Fitting a minibinder to an ABM domain protein

This site poses a problem of mixed chemistry. Hydrophobic side chains lie among charged and polar ones, beside backbone groups that need hydrogen-bond partners, so a binder must cover the greasy parts without stranding the polar ones. The target is an ABM domain-containing protein from Candidatus Heimdallarchaeota archaeon LC_3, and the binder has 92 residues. All structures and binding effects here are computed, and none was measured.

Target sequence: MVHITISYSVEDYDKWNSTFNFHSETRKKAGCLSATVYVNPDDRNSLNILFEWDSKENFNKFLSNPELKEGMAKSGLTSQPTIKFWDLHKE

Starting binder: SEYRKRLKAIDPKFLKRLFRKAIKIGDIDKGVDFLIREVRKRVGVKSKKKVSKKDRKIVKNILRNYKDKGDIDESQGQINRNLIIYLVIDRQ

The predicted pose of the binder on its target:
Amino acid sequence: MVHITISYSVEDYDKWNSTFNFHSETRKKAGCLSATVYVNPDDRNSLNILFEWDSKENFNKFLSNPELKEGMAKSGLTSQPTIKFWDLHKE
Amino acid sequence: SEYRKRLKAIDPKFLKRLFRKAIKIGDIDKGVDFLIREVRKRVGVKSKKKVSKKDRKIVKNILRNYKDKGDIDESQGQINRNLIIYLVIDRQ
């Protein structure tokens, strides 16, 4: 299991949120175990998403999935996503 | 699908070589112009439609980050590759 944060900005939170939720089952089938969305309190279009994936390999494989491309197209990205990997402290 | 063919054509090794050449140009805006031209050439897109100012800014920031930080981890590289293909090829 790997812990991942992905941070980026979008044009419209509501449009992003609808697209993000629409692809939830595709992420689960690919190995996503959970997703927690945080927004910047000063700018709700600035997002930080905490993911748990079953493996880094499955996460990287998902990055080649055509559904991700469709999600990116419909999400209105306005910045380069930043990906960081984390360990759970003490586990 | 057409997206998978473009991913194969714009593989990570090709993109890294392209970024290194773009950085050597010295002028970041000329480097971005070079990158857009070469990506389009590699996949055989003949359109000369300009990339929007907003999308160009994202491509510029990706190139600038490679200049400042060098090589990045595989996952960040893959998302950058997906984004470049989307912004330069698919979103016109």

Each mutant is made from the working design, the best so far, and compared with it. Residues belong to the binder unless marked as the target's.

In the starting design, Y3 in helix 1 rests on target K69, and N65 in helix 4 hydrogen-bonds to target Q80. What do Y3F and N65D together do to binding?

Prediction: Enhanced binding, and both mutations are kept. F3 touches target P66 as well as K69, D65 retains the hydrogen bond, and D73 gains a salt bridge to target K56. Dropping the hydroxyl may suit a ring lying against hydrocarbon, though either mutation could be responsible.

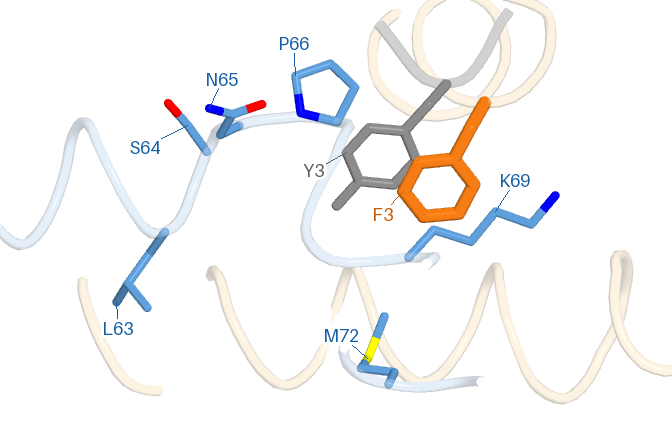
Y3F near target P66 and K69, with the old side chain gray, the new one orange and target residues blue. Dashes in these pictures mark polar contacts in a single prediction; only those that persist from model to model count as bonds in the text.

F3 lies against target P66 and K69, while E74 in helix 5 grazes target N60. What verdict would you give F3V with E74R?

Prediction: Unfavourable; binding goes down. V3 keeps the same partners and R74 leans on target N60, but D73 loses its salt bridge and Y86 leaves target M72. Valine's smaller surface is one possible cause.

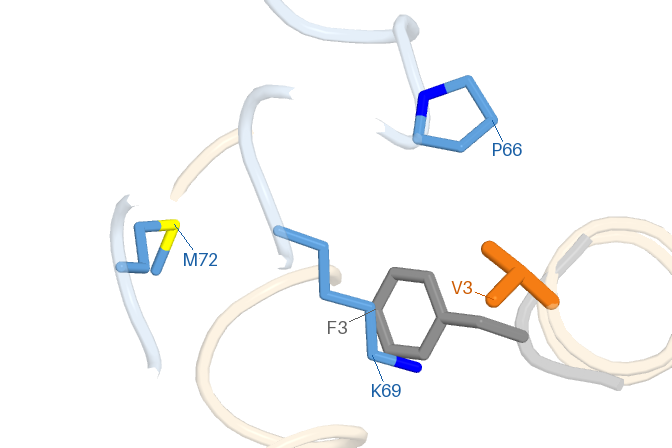
F3V beside target P66, K69 and M72.

L83 in helix 5 touches target M72 and Q80. Would L83T hurt binding?

Prediction: No, it should help, and it joins the working design. T83 settles against target L77 and P81, although K54 loses its salt bridge to target E11. A shorter side chain may let the helix sit more comfortably against this target loop.

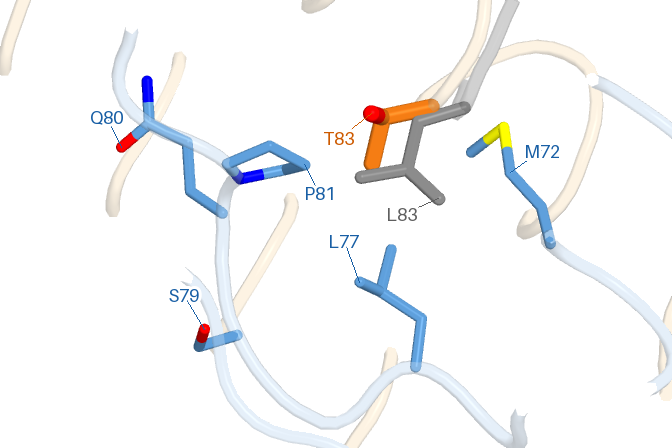
L83T among target M72, L77, Q80 and P81.

L7 in helix 1 touches target S64. S75 in helix 5 nestles against target F59, I83 and F85 and hydrogen-bonds to target N60. How does binding respond to L7Y with S75G?

Prediction: Reduced binding. Y7 adds a hydrogen bond to the backbone of target S64 and reaches target P66, but Q78 loses its bond to that serine. G75 keeps only a backbone bond to target N60. Glycine probably leaves the hydrophobic patch uncovered and may loosen the helix.

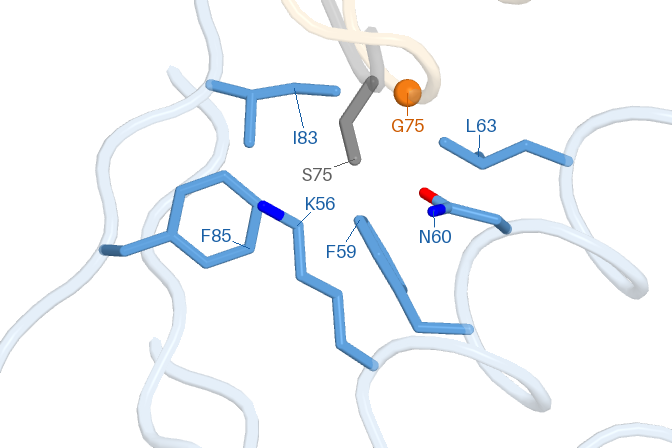
S75G near target F59, N60, I83 and F85.

S1, at the binder's tip, brushes target P66, and Q76 in helix 5 hydrogen-bonds to the backbone of target P81 and I83. How would you judge S1Y with Q76I?

Prediction: Strongly unfavourable; binding falls steeply. Y1 finds no lasting partner, and I76 hardly reaches target I83. Isoleucine's side chain cannot hydrogen-bond, so unsatisfied target backbone is the likelier culprit.

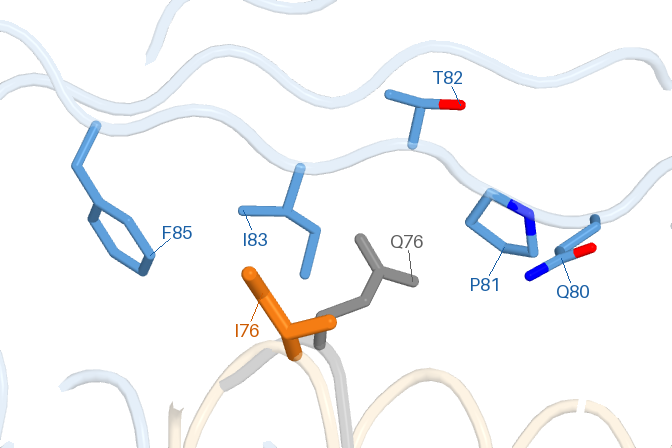
Q76I beside target P81, T82 and I83.

S75 bonds to target N60 beside the hydrophobic patch, and Q76 holds the target backbone. Would S75A with Q76S weaken that grip?

Prediction: Yes, it is expected to hurt. A75 covers the patch but loses the hydrogen bond, while S76 only skims target I83. The D73 salt bridge also goes, though E74 now bonds to target N60. Serine is polar but probably too short to replace glutamine.

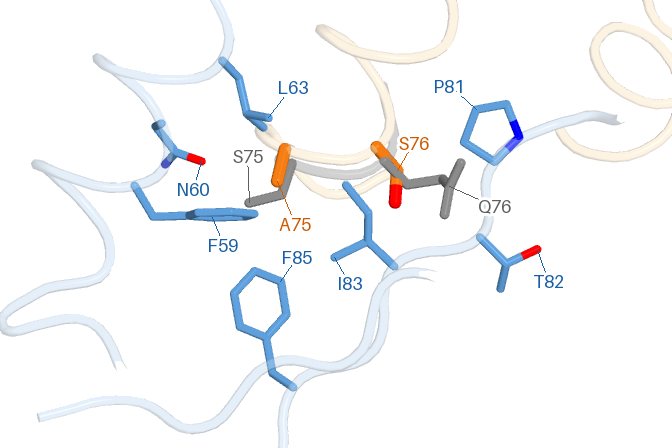
S75A and Q76S near target F59, N60, P81, I83 and F85.

D65 hydrogen-bonds to target Q80, and Q76 to the nearby backbone. What is the consequence of D65S with Q76H?

Prediction: Greatly reduced binding. H76 bonds to the backbone of target I83 but not P81. S65 scarcely meets target Q80, and N80 loses its bond there too. Histidine may not match the geometry of glutamine's amide, although the two mutations' effects cannot be separated.

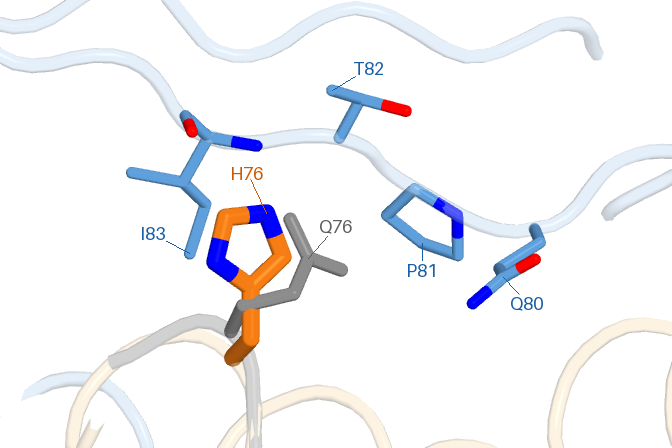
Q76H beside target Q80, P81, T82 and I83.

E74 lightly touches target N60, and N80 in helix 5 hydrogen-bonds to target Q80. What is your verdict on E74G with N80H?

Prediction: Unfavourable; binding declines. G74 has no stable contact, and H80 merely rests on target Q80. The D65 hydrogen bond and D73 salt bridge vanish as well. Lost polar pairing or a more flexible helix could explain it.

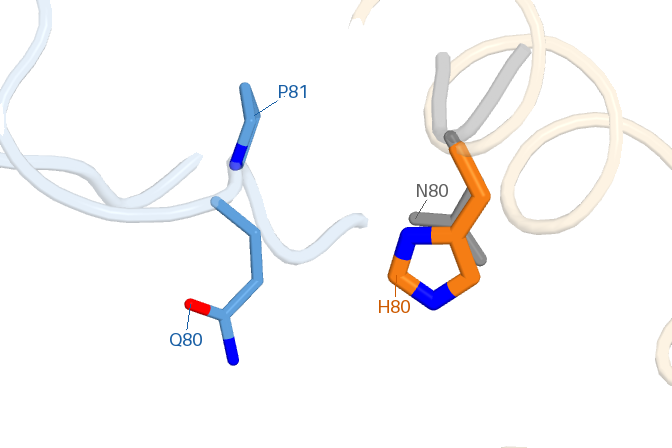
N80H beside target Q80 and P81.

E74 has only that glancing contact with target N60. Would E74F alone hurt?

Prediction: Yes, badly. The mutant yields no reliable bound arrangement, so there are no new contacts to interpret. Glutamate's faint contact does not explain a loss this large.

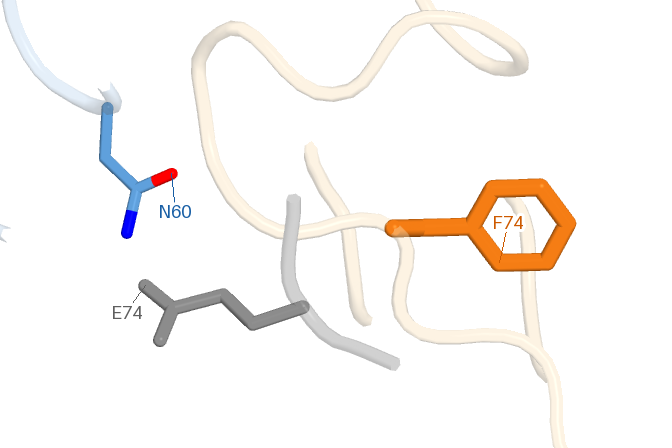
E74F near target N60, with the mutant laid onto the earlier design's pose.

D90, in a loop near the binder's end, lies against target K69 and forms a salt bridge with it. What does D90E mean for binding?

Prediction: Reduced binding. E90 carries the same charge but keeps no lasting contact. Its extra methylene probably misplaces the carboxylate.

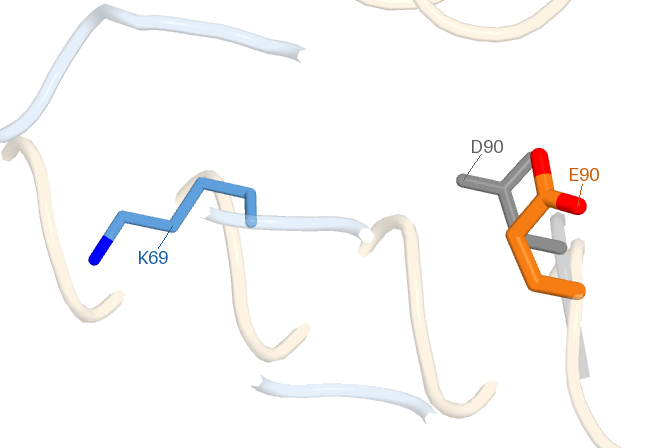
D90E near target K69.

Neither P12 in helix 2 nor K57 in helix 4 has a steady target partner. How would you rate P12D with K57R?

Prediction: Favourable; binding goes up, and both are carried forward. Neither new residue engages the target, yet helix 1 changes its contacts: F3 moves from target K69 to E70, and R4 touches target E67 and forms a salt bridge with target E70. D65 loses its hydrogen bond. The benefit seems indirect, perhaps through a shift in how helix 1 sits.

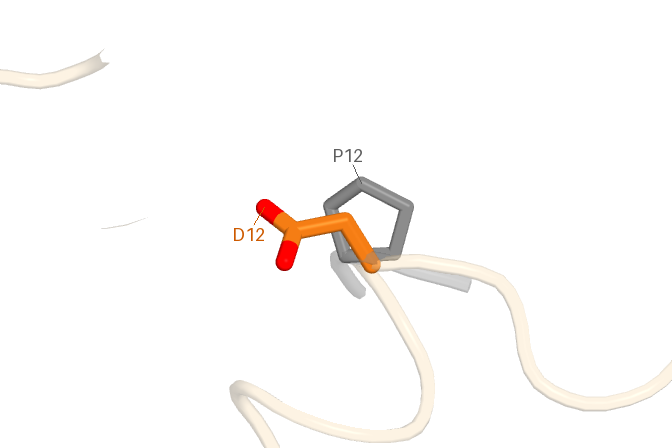
P12D, with the old binder laid onto the new pose and no target residue near enough to draw.

R4 in helix 1 now lies along target P66 and E67 and pairs with target E70. Would R4N hurt?

Prediction: Yes, binding should weaken. N4 manages a hydrogen bond to target E70 but gives up the salt bridge and packing. This acidic stretch appears to favor arginine's charge and reach.

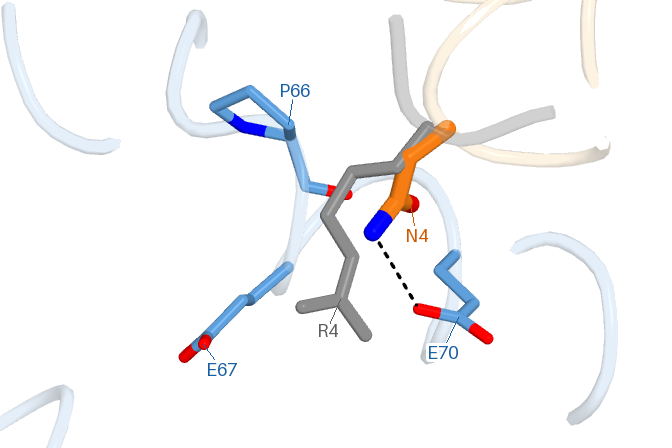
R4N beside target P66, E67 and E70.

F3 rests on target E70. What follows for binding from F3Y?

Prediction: Reduced binding. Y3 touches target K69 and E70, and D65 regains its hydrogen bond. However, L7 leaves target E70, K8 leaves target P66, and I10 loses a backbone bond to target K69. The hydroxyl may nudge helix 1 out of place.

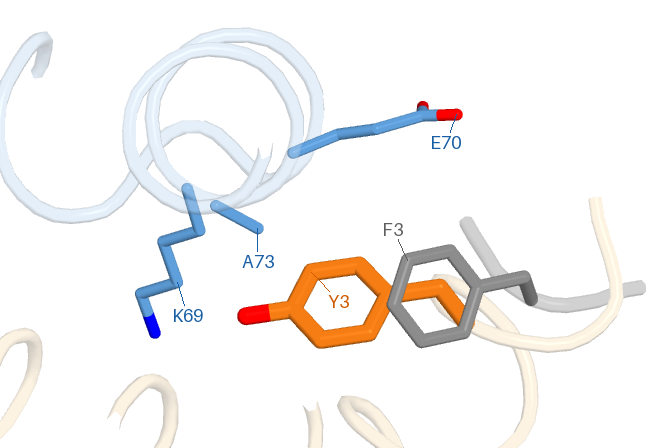
F3Y near target K69, E70 and A73.

Y86 in helix 5 spans target K69, M72, A73 and L77. What verdict would you give Y86V?

Prediction: Neutral; binding is about flat, and the working design stays. V86 retains target M72 and A73, while N82 picks up target K69 and M72, and T83 reaches target L77. These neighbours may make up for the missing ring and a few contacts lost elsewhere.

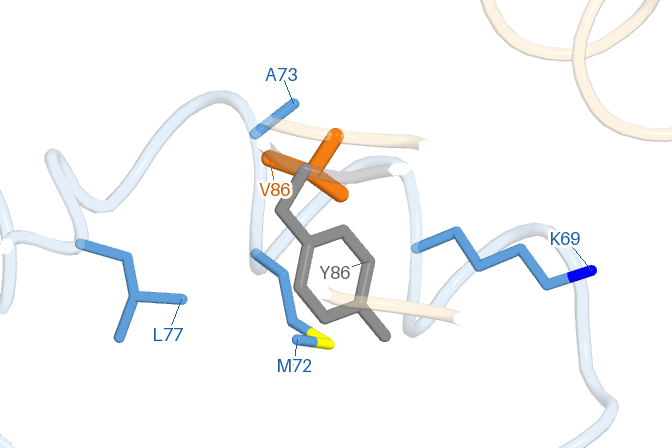
Y86V among target K69, M72, A73 and L77.

D11, in the loop after helix 1, grazes target K69, and D65 now only brushes target Q80. Would D11K with D65H hurt?

Prediction: Yes, severely. Neither replacement holds a target contact, Q76 shifts its packing from target I83 to T82, and I79 leaves target L63. Repulsion between K11 and target K69 is plausible, but the contacts do not establish the cause.

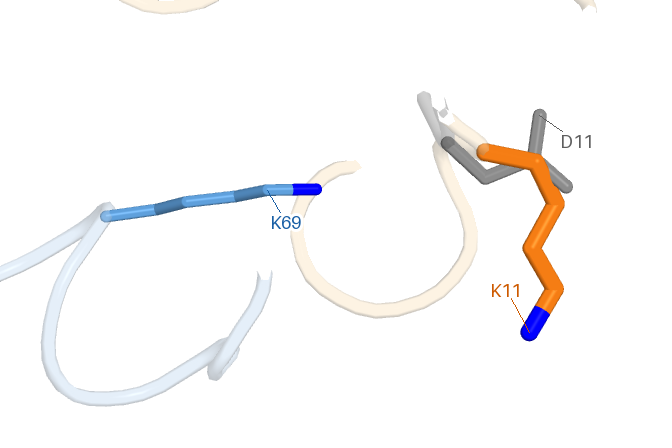
D11K near target K69.

K8 in helix 1 leans on target P66. How does K8F affect binding?

Prediction: Reduced binding. F8 finds no steady partner, R4 parts from target E67 and E70, and L7 also leaves target E70. Despite gains elsewhere, the ring seems to unsettle helix 1.

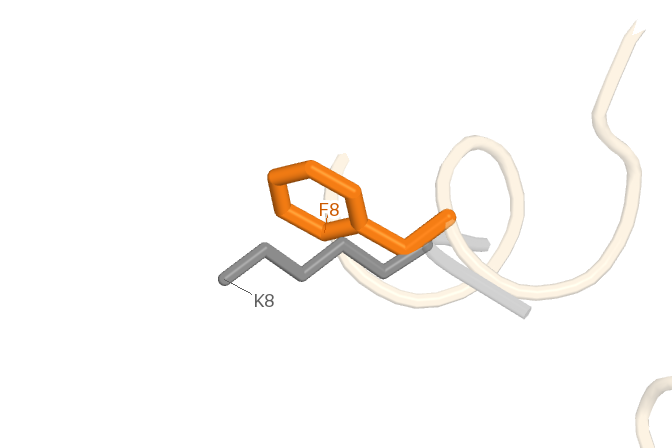
K8F, with the old binder laid onto the new pose and no target residue near enough to draw.

The best design overall carries Y3F, P12D, K57R, N65D and L83T. It is predicted to bind far better than the starting design, with a confidently modelled interface.

Final binder: SEFRKRLKAIDDKFLKRLFRKAIKIGDIDKGVDFLIREVRKRVGVKSKKKVSKKDRRIVKNILRDYKDKGDIDESQGQINRNTIIYLVIDRQ

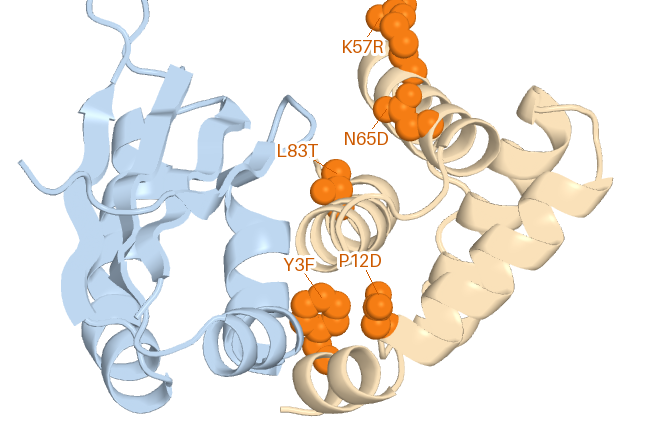
The final complex, with the target pale blue, the binder pale orange and side chains that differ from the start as orange spheres.

What does this target want from a binder? The predictions favor a helix 5 that combines precise hydrogen bonds with compact packing. Q76 bonds to the backbone of target P81 and I83, and every mutant replacing it fares worse, though each carries a second mutation. S75, Q78, N80 and N82 supply further polar contacts, and I79 covers target L63, P81 and I83. Position 83 prefers threonine to leucine, while 86 accepts tyrosine or valine. From helix 4, I58 and I62 rest against target Q80.

In helix 1, the predictions favor phenylalanine over tyrosine at 3, a long positive side chain at 4 facing target E70, and lysine over phenylalanine at 8. They also favor keeping the acidic D11, E74 and D90, along with the indirectly helpful pair D12 and R57. They argue against phenylalanine at 74, a longer acid at 90, and trading the hydrogen-bonding side chains at 75, 76 and 80 for ones that only pack or fall short.